The target is a bacteriophage protein associated with the Mycobacteriaceae, and the sequence here may be just one domain of it. The binder is a nanobody of 121 residues.

Target sequence: MNPLPPRGSIEGMASIGTDGMTVRGEQRDDHSWLFTVCYTACFSDDDLGRRFDDTVAIRELHGCTRIAQAEHGVTFTATSATVWRKKRIVVRASAVEAVCAEIHLHPAQPR

Starting nanobody: QVQLQESGGGLVQAGGSLRLSCAASRSISSFYLVNWYRQPPGMQRELVATIYRDGALLYADSVKGRFTISRDRARNTVYLQMNSLKPEDTGVYYCNAVLKNPDIFEFTHYWGQGTQVTVSS

Here is the predicted structure of the unmutated complex.
Amino acid sequence: MNPLPPRGSIEGMASIGTDGMTVRGEQRDDHSWLFTVCYTACFSDDDLGRRFDDTVAIRELHGCTRIAQAEHGVTFTATSATVWRKKRIVVRASAVEAVCAEIHLHPAQPR
Amino acid sequence: QVQLQESGGGLVQAGGSLRLSCAASRSISSFYLVNWYRQPPGMQRELVATIYRDGALLYADSVKGRFTISRDRARNTVYLQMNSLKPEDTGVYYCNAVLKNPDIFEFTHYWGQGTQVTVSS
């Protein structure tokens, strides 16, 4: 998938809210990085009650190089027009200066 | 927290010019950087230009010499001046502002809704 998704995801008919996407990084004792990404998922009335997956990737801000990608999304239900999401990913990367997050939000696939 | 509103898009003939504006709801001096992205029809969103807090600039190779990113702190607005437009410049243009937390390793991204640019041949 491409760098930072636009407002709205074509795959899910759902969208990423405009209230900001926060990426926080914390370096752990073993020199790995824990990145925490927070964003708002936005849904239409037709989406309510349906299940969605969101996956996260972390990129270097300046070079757009992907430094981490989650292997799988986490399924959740569209319980309201907006749903706050918190995604975590642990990365074994050297020191980085600036990062951005990439969220891919789409309807959950059948089993 | 931060609202961004793009404007200035429209239909223009090849060789023409447009100036896009990205008005921010807070002081643009507080942003770590501001990007312009574009998404051509049926294609991936791509970075066009960046202006950093310290005034450093970065351009995609495809727009160097034709596009200029700038800002007006008094108006809290970032601009993209687009000259010598080509049909391949057609797409939705998005403003992206990035805040950096001064105390911890944390970045927050805000996006505008986009403005359509169509370049006819």
């Amino acid at each position: 998938m491409n760098p930072l998704p636009p407002r709205g995801s074509i795959e899910g008919m759902a969208s990423i809210g405009t209230d900001g996407m926060t990426v926080r990084g914390e370096q752990r004792d073993d020199h790995s990085w824990l990145f925490t990404v927070c964003y708002t998922a936005c849904f239409s009335d037709d989406d309510l009650g349906r299940r969605f997956d969101d996956t996260v990737a972390i990129r270097e801000l300046h070079g757009c190089t992907r430094i981490a990608q989650a292997e799988h999304g986490v399924t959740f239900t569209a319980t309201s027009a907006t749903v706050w999401r918190k995604k975590r990913i642990v990365v074994r990367a050297s020191a980085v200066e600036a990062v951005c997050a990439e969220i891919h939000l789409h309807p959950a696939q059948p089993r | 927290q931060v609202q961004l509103q793009e404007s200035g898009g429209g239909l223009v003939q090849a060789g023409g010019s447009l100036r896009l504006s990205c008005a921010a709801s807070r002081s643009i001096s507080s942003f770590y950087l501001v990007n312009w992205y574009r998404q051509p029809p049926g294609m991936q969103r791509e970075l066009v230009a960046t202006i950093y807090r310290d005034g450093a600039l970065l351009y995609a190779d495809s727009v160097k010499g034709r596009f200029t990113i700038s800002r007006d702190r008094a108006r809290n607005t970032v601009y993209l001046q687009m000259n010598s437009l080509k049909p391949e410049d057609t797409g939705v243009y998005y403003c992206n502002a990035v805040l950096k937390n001064p105390d911890i390793f944390e970045f927050t991204h805000y996006w505008g809704q986009g403005t359509q640019v169509t370049v006819s041949s």

The site centres on a target strand running from Met21 to Gly25, with Trp33, Phe35 and Val99 to Ala101 on other strands. Around them lie loops, including the N-terminus, Thr18 to Gly20, Leu61 and His62, and Val96 to Ala98. The nanobody's CDR3 lies along the central strand, pairing with it backbone to backbone.

Residues are numbered sequentially along each chain, not by an antibody scheme. Every structure and binding outcome here is computed, not measured. Each variant is built from the incumbent, the best design so far, and compared with it.

## Y32I in CDR1

The binder's Tyr32 only grazes the target's His62 and Ala98. How does Y32I compare with the incumbent?

It is predicted to underperform by a wide margin, and no reliable pose emerges. Such light contacts don't explain so large a loss. The ring may help shape the binder's loops in a way that branched isoleucine cannot.

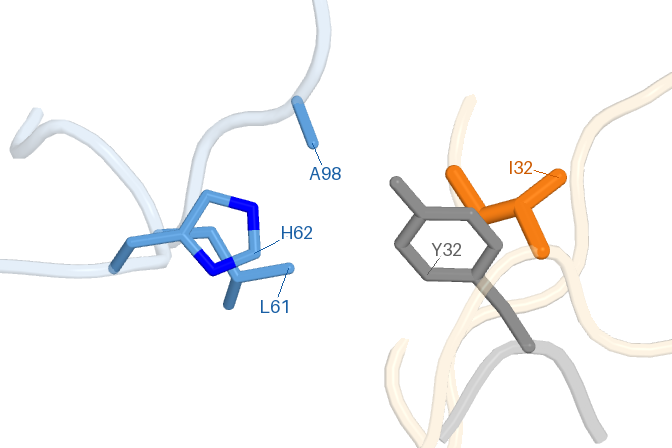
Y32I beside the target's Leu61, His62 and Ala98, with the old side chain gray, the new one orange and target residues blue. The close-ups each come from a single predicted structure, whose polar contacts are dashed; the discussion ignores those that don't recur across predictions.

## F105W in CDR3

The binder's Phe105 makes a backbone hydrogen bond with the target's Gly25 and packs against Gly25, Trp33, Val96, Glu97 and Val99. Is F105W good or bad for binding?

Neither: predicted binding is about the same, so the incumbent stays. Tryptophan keeps the backbone bond and rests against the target's Pro6, Val23, Arg24, Gly25, Trp33 and Phe35. The pose shifts, costing the binder's Arg45 its hydrogen bond to the backbone of target Leu4, and the binder's Tyr52 its hold on target His62. This greasy patch seems to accept a larger ring, with the new contacts perhaps offsetting the lost ones.

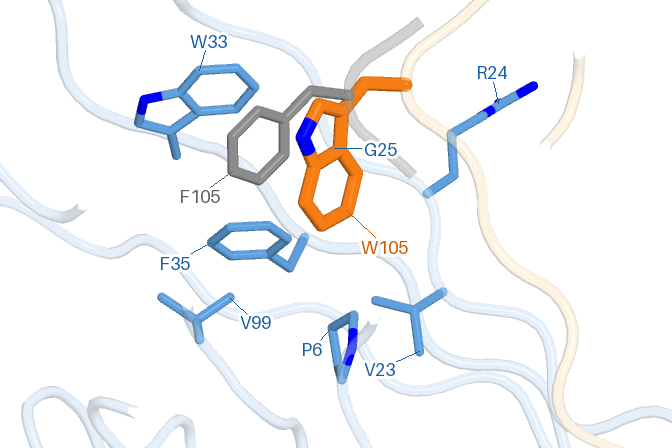
F105W among the target's Pro6, Val23, Arg24, Gly25, Trp33, Phe35 and Val99.

## F107N in CDR3

The binder's Phe107 pairs its backbone with the target's Val23 and lays its ring on Ala98 and Val99. Does F107N bind more poorly than the incumbent, or hold its own?

It is predicted to bind far more poorly, and its placement is uncertain. Asparagine is small and polar, probably a poor cover for these hydrophobic side chains.

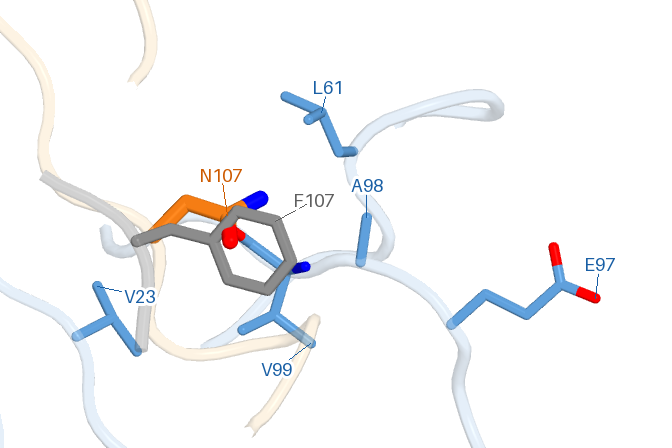
F107N laid onto the incumbent's pose, near the target's Val23, Leu61, Ala98 and Val99.

## F107L in CDR3

Leucine offers the target's Ala98 and Val99 a nonpolar substitute for the same ring. Does F107L make a better binder?

No, the prediction is for a much worse one, with no trustworthy pose. Since both asparagine and leucine fall short, hydrophobicity alone seems insufficient. The size and flat face of phenylalanine probably matter.

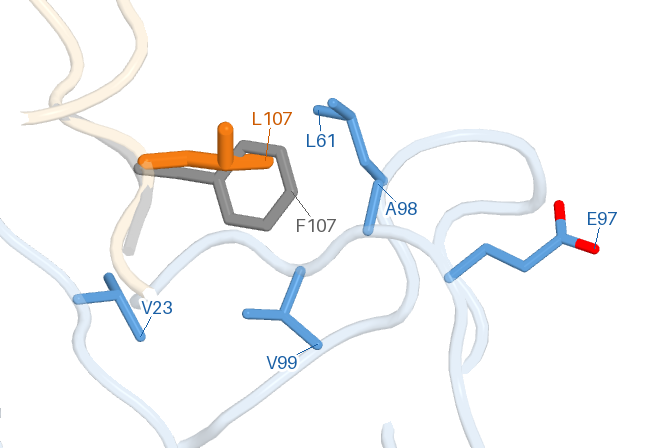
F107L overlaid on the incumbent's pose, near the target's Val23, Leu61, Ala98 and Val99.

## E106V in CDR3

The binder's Glu106 lies against the target's Thr22 and Arg24, forming a salt bridge with the arginine. How does E106V look for binding?

Poor: predicted binding deteriorates sharply, and the complex cannot be placed with confidence. Valine generally suits a strand, but it is short and uncharged. Leaving Arg24 without its partner is the likely cost.

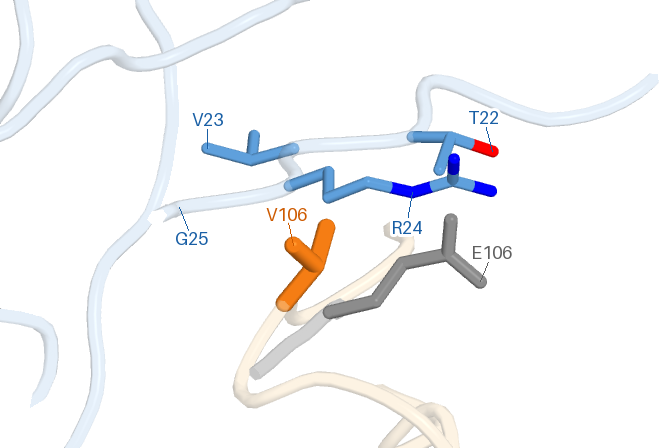
E106V laid onto the incumbent's pose, beside the target's Thr22 to Gly25.

## Y32N/F105N in CDR1 and CDR3

Two binder rings become small amides: Tyr32, at the edge of the target's His62, and Phe105, against the patch around Trp33. How does Y32N/F105N measure up to the incumbent?

It is expected to fall far behind, and no dependable pose is found. Asparagine seems ill suited to the hydrophobic surroundings of position 105. But position 32 has already proved sensitive, so either swap could be responsible.

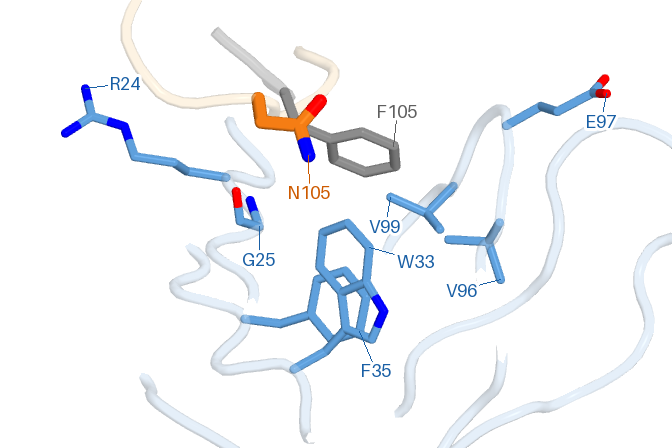
F105N overlaid on the incumbent's pose, near the target's Gly25, Trp33, Phe35, Val96 and Val99.

## E106Y in CDR3

Here the binder's glutamate, which pairs with the target's Arg24, gives way to an aromatic ring. Is E106Y good or bad for binding?

Very bad, by prediction, and the pose is unresolved. Tyrosine can stack against arginine and form hydrogen bonds, yet like valine it carries no charge. The two results point toward the salt bridge as what this position supplies.

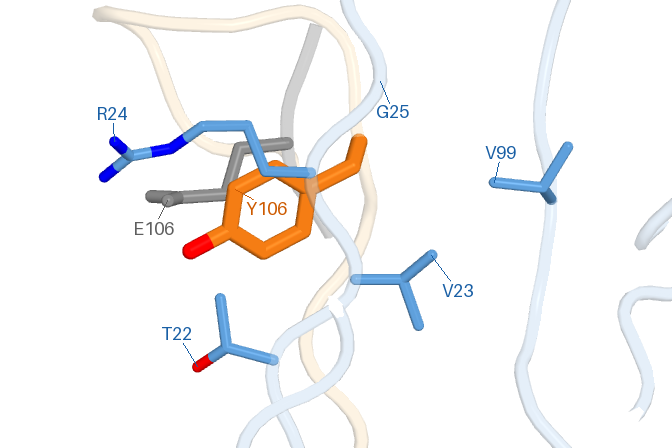
E106Y laid onto the incumbent's pose, beside the target's Thr22 to Gly25 and Val99.

## Y52F/T108S in CDR2 and CDR3

The binder's Tyr52 touches and hydrogen-bonds to the target's His62. Its Thr108 sits against target Gly20 and Thr22, with a hydrogen bond to the latter. Does Y52F/T108S weaken binding, or does it keep pace?

It weakens predicted binding greatly, leaving no convincing pose. Phenylalanine lacks tyrosine's hydroxyl, while serine lacks threonine's methyl group and some of its preference for strands. Either small loss could matter, and the pair cannot tell us which.

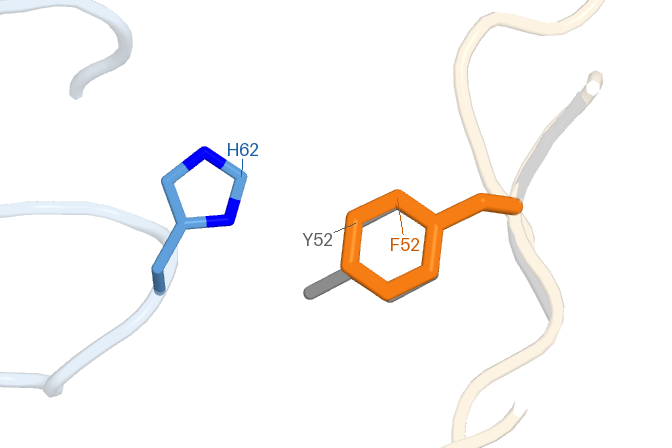
Y52F overlaid on the incumbent's pose, next to the target's His62.

## Y52V/E106S in CDR2 and CDR3

These swaps shorten the binder's Tyr52, partner to the target's His62, and Glu106, partner to its Arg24. Does Y52V/E106S improve the binder?

No, it is modelled as far worse, without a settled pose. Serine is a third uncharged replacement at 106, which fits the salt bridge explanation. Valine also gives up the ring and hydroxyl at 52, however, so the blame cannot be divided.

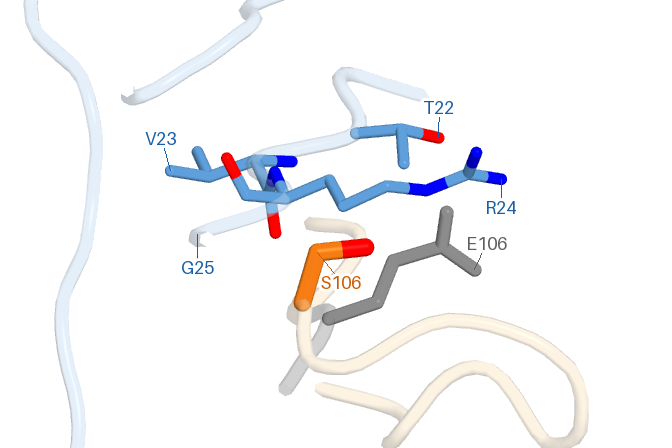
E106S laid onto the incumbent's pose, beside the target's Thr22 to Gly25.

## I104T/F105I in CDR3

The binder's Ile104 leans on the target's Arg24, and neighbouring Phe105 covers the Trp33 patch. How does I104T/F105I look?

Poor, with a steep drop in predicted binding and no reliable placement. Threonine offers less nonpolar surface to the arginine, and isoleucine may cover the patch less well than a ring. Neither effect is isolated here.

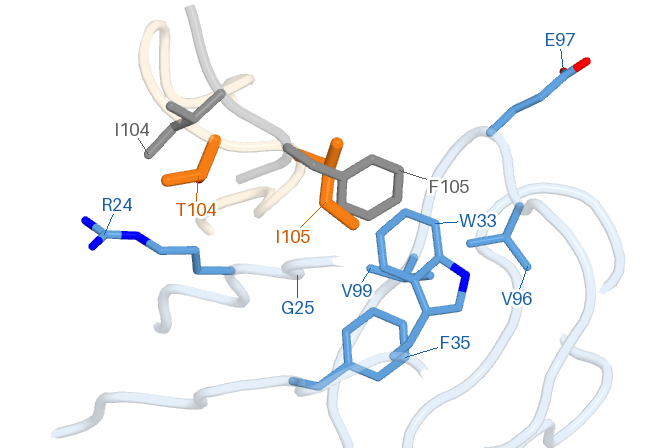
I104T/F105I overlaid on the incumbent's pose, near the target's Arg24, Gly25, Trp33, Phe35 and Val99.

## I104Q/T108F in CDR3

The binder's Ile104 meets the target's Arg24, while Thr108 meets Gly20 and Thr22 farther along. How does I104Q/T108F fare against the incumbent?

It is predicted to underperform badly, and its pose is uncertain. Phenylalanine cannot make a side-chain hydrogen bond to Thr22 and may crowd the strand, while glutamine makes position 104 more polar. Either could account for the loss.

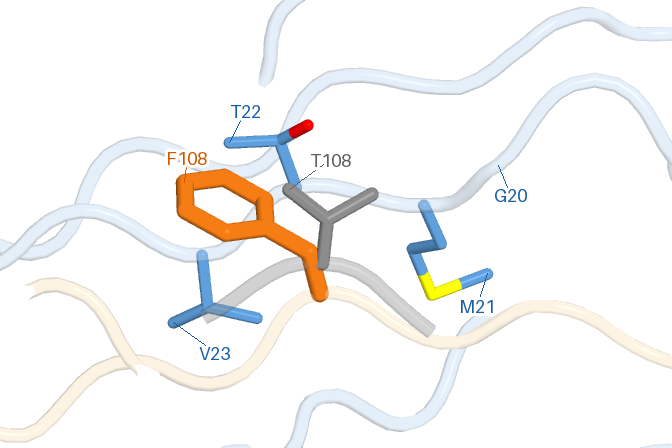
T108F laid onto the incumbent's pose, beside the target's Gly20 to Val23.

## F105L/F107L in CDR3

Together, the binder's two phenylalanines cover the target's Trp33 and the stretch from Val96 to Val99. Is F105L/F107L good or bad for binding?

Bad: the computed loss is large, and no pose is convincing. F107L alone already causes a large drop, so this variant says little about leucine at 105.

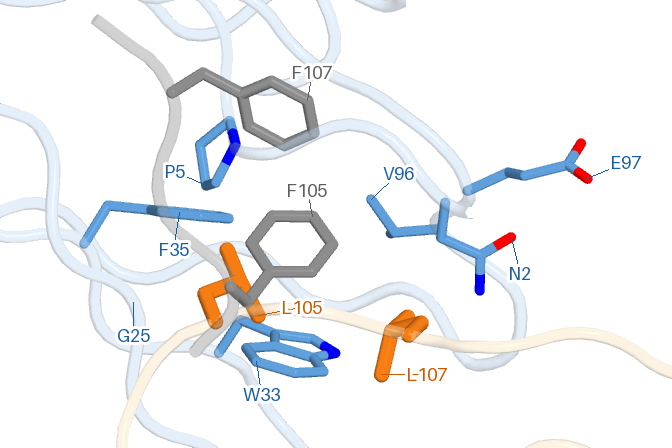
F105L/F107L with the target's Asn2, Pro5, Gly25, Trp33, Phe35, Val96 and Glu97.

## F105L in CDR3

Now only the binder's Phe105, the ring against the target's Gly25 and Trp33, is replaced. Does F105L bind more poorly than the incumbent, or stand up to it?

It is predicted to bind more poorly, though the drop is milder than with both leucines. The pose remains uncertain. Leucine probably preserves some hydrophobic contact while missing the broad face that phenylalanine and tryptophan share.

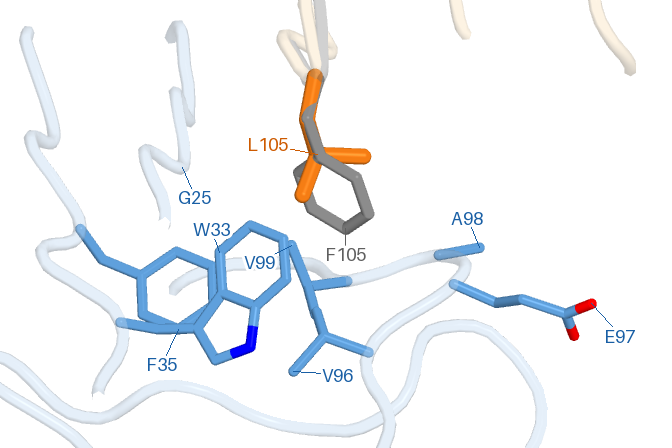
F105L near the target's Gly25, Trp33, Phe35 and Val96 to Val99.

## L33M/V98I in CDR1 and CDR3

The binder's Leu33 rests on the target's Leu61, which the binder's Val98 only brushes. Does L33M/V98I make a better binder?

Yes, predicted binding improves, and this variant becomes the incumbent. Met33 and Ile98 both pack against Leu61. The binder's Phe107 now reaches that leucine too, and its Tyr32 gains a hydrogen bond to target His62. A flexible methionine and one extra carbon at 98 plausibly make a snugger hydrophobic cradle for Leu61, though neither swap can be credited alone.

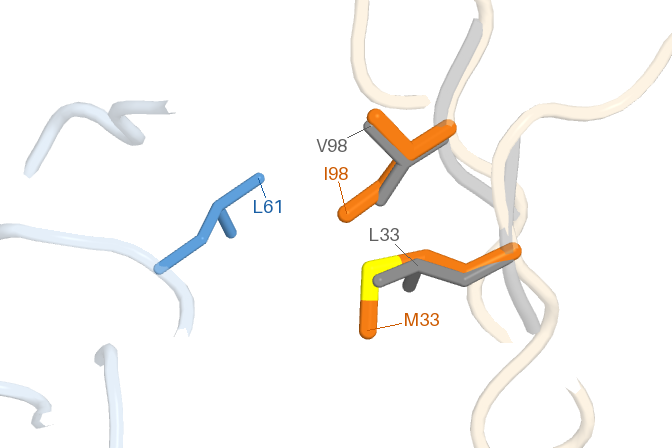
L33M/V98I around the target's Leu61.

## F105V in CDR3

In the new incumbent, the binder's Phe105 touches the target's Phe35 as well as Gly25, Trp33, Val96, Glu97 and Val99. How does F105V look for binding?

Poor: predicted binding falls a long way, with no dependable pose. Valine is probably too short to span the patch. Of the replacements tried here, only the aromatic one has kept pace with phenylalanine.

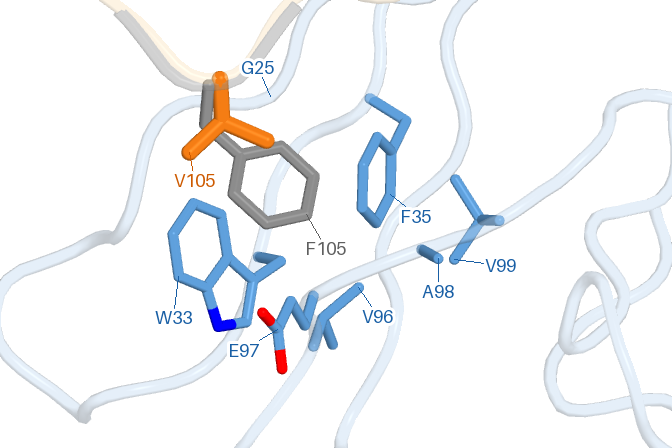
F105V near the target's Gly25, Trp33, Phe35 and Val96 to Val99.

## H109Q in CDR3

The binder's His109 pairs its backbone with the target's Met21 and sets its ring against Cys100. How does H109Q compare with the incumbent?

It is predicted to outperform it by a wide margin, and takes its place. Gln109 keeps the backbone pairing, packs against Met21 and adds a hydrogen bond to the backbone of target Ala101. Its flexible arm probably brings the amide to a polar group that the stiffer histidine ring does not engage.

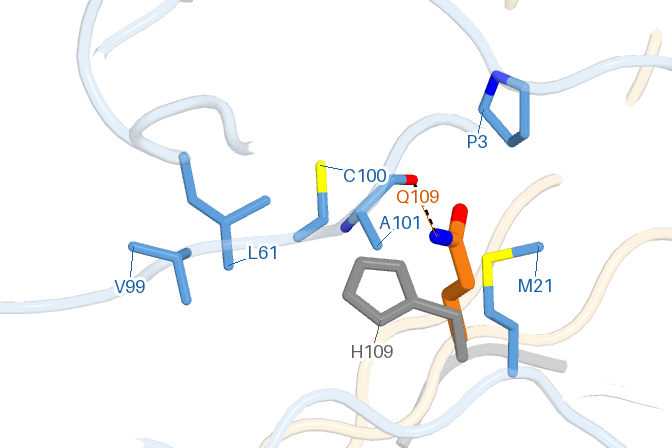
H109Q among the target's Pro3, Met21, Leu61 and Val99 to Ala101.

## What this target wants

The best design overall carries L33M/V98I/H109Q. It is predicted to bind far better than the starting nanobody, with a confidently modelled interface.

Final nanobody: QVQLQESGGGLVQAGGSLRLSCAASRSISSFYMVNWYRQPPGMQRELVATIYRDGALLYADSVKGRFTISRDRARNTVYLQMNSLKPEDTGVYYCNAILKNPDIFEFTQYWGQGTQVTVSS

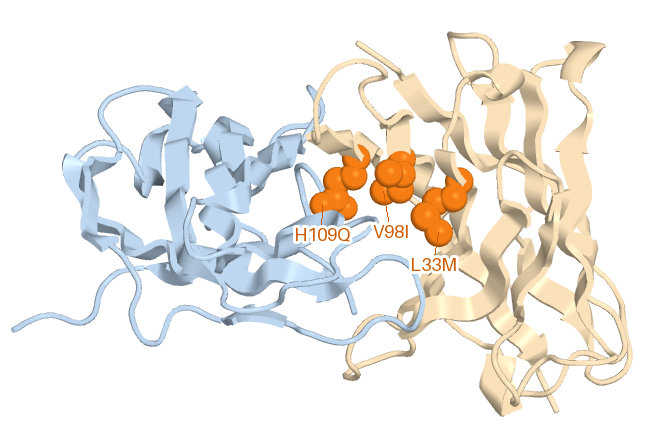
The whole final complex, with the target pale blue, the binder pale orange and the side chains changed from the start as orange spheres.

The predictions favor a CDR3 whose positions 105, 107 and 109 pair through the backbone with the target's Gly25, Val23 and Met21. Along that stretch, they favor an aromatic ring at 105 for the Trp33 patch, glutamate at 106 for Arg24, phenylalanine at 107 for Ala98 and Leu61, and glutamine at 109 to reach the backbone of Ala101.

Beside the strand, they favor the binder's Met33 and Ile98 as a pair around the target's Leu61, with Tyr32 kept next to target His62. The binder's Tyr52, Ile104 and Thr108 are sensible to retain, though they were only changed alongside other residues.

The swaps to avoid, by these predictions, are those that trade the rings at 32, 105 or 107 for smaller side chains, even hydrophobic ones, or that remove the negative charge at 106.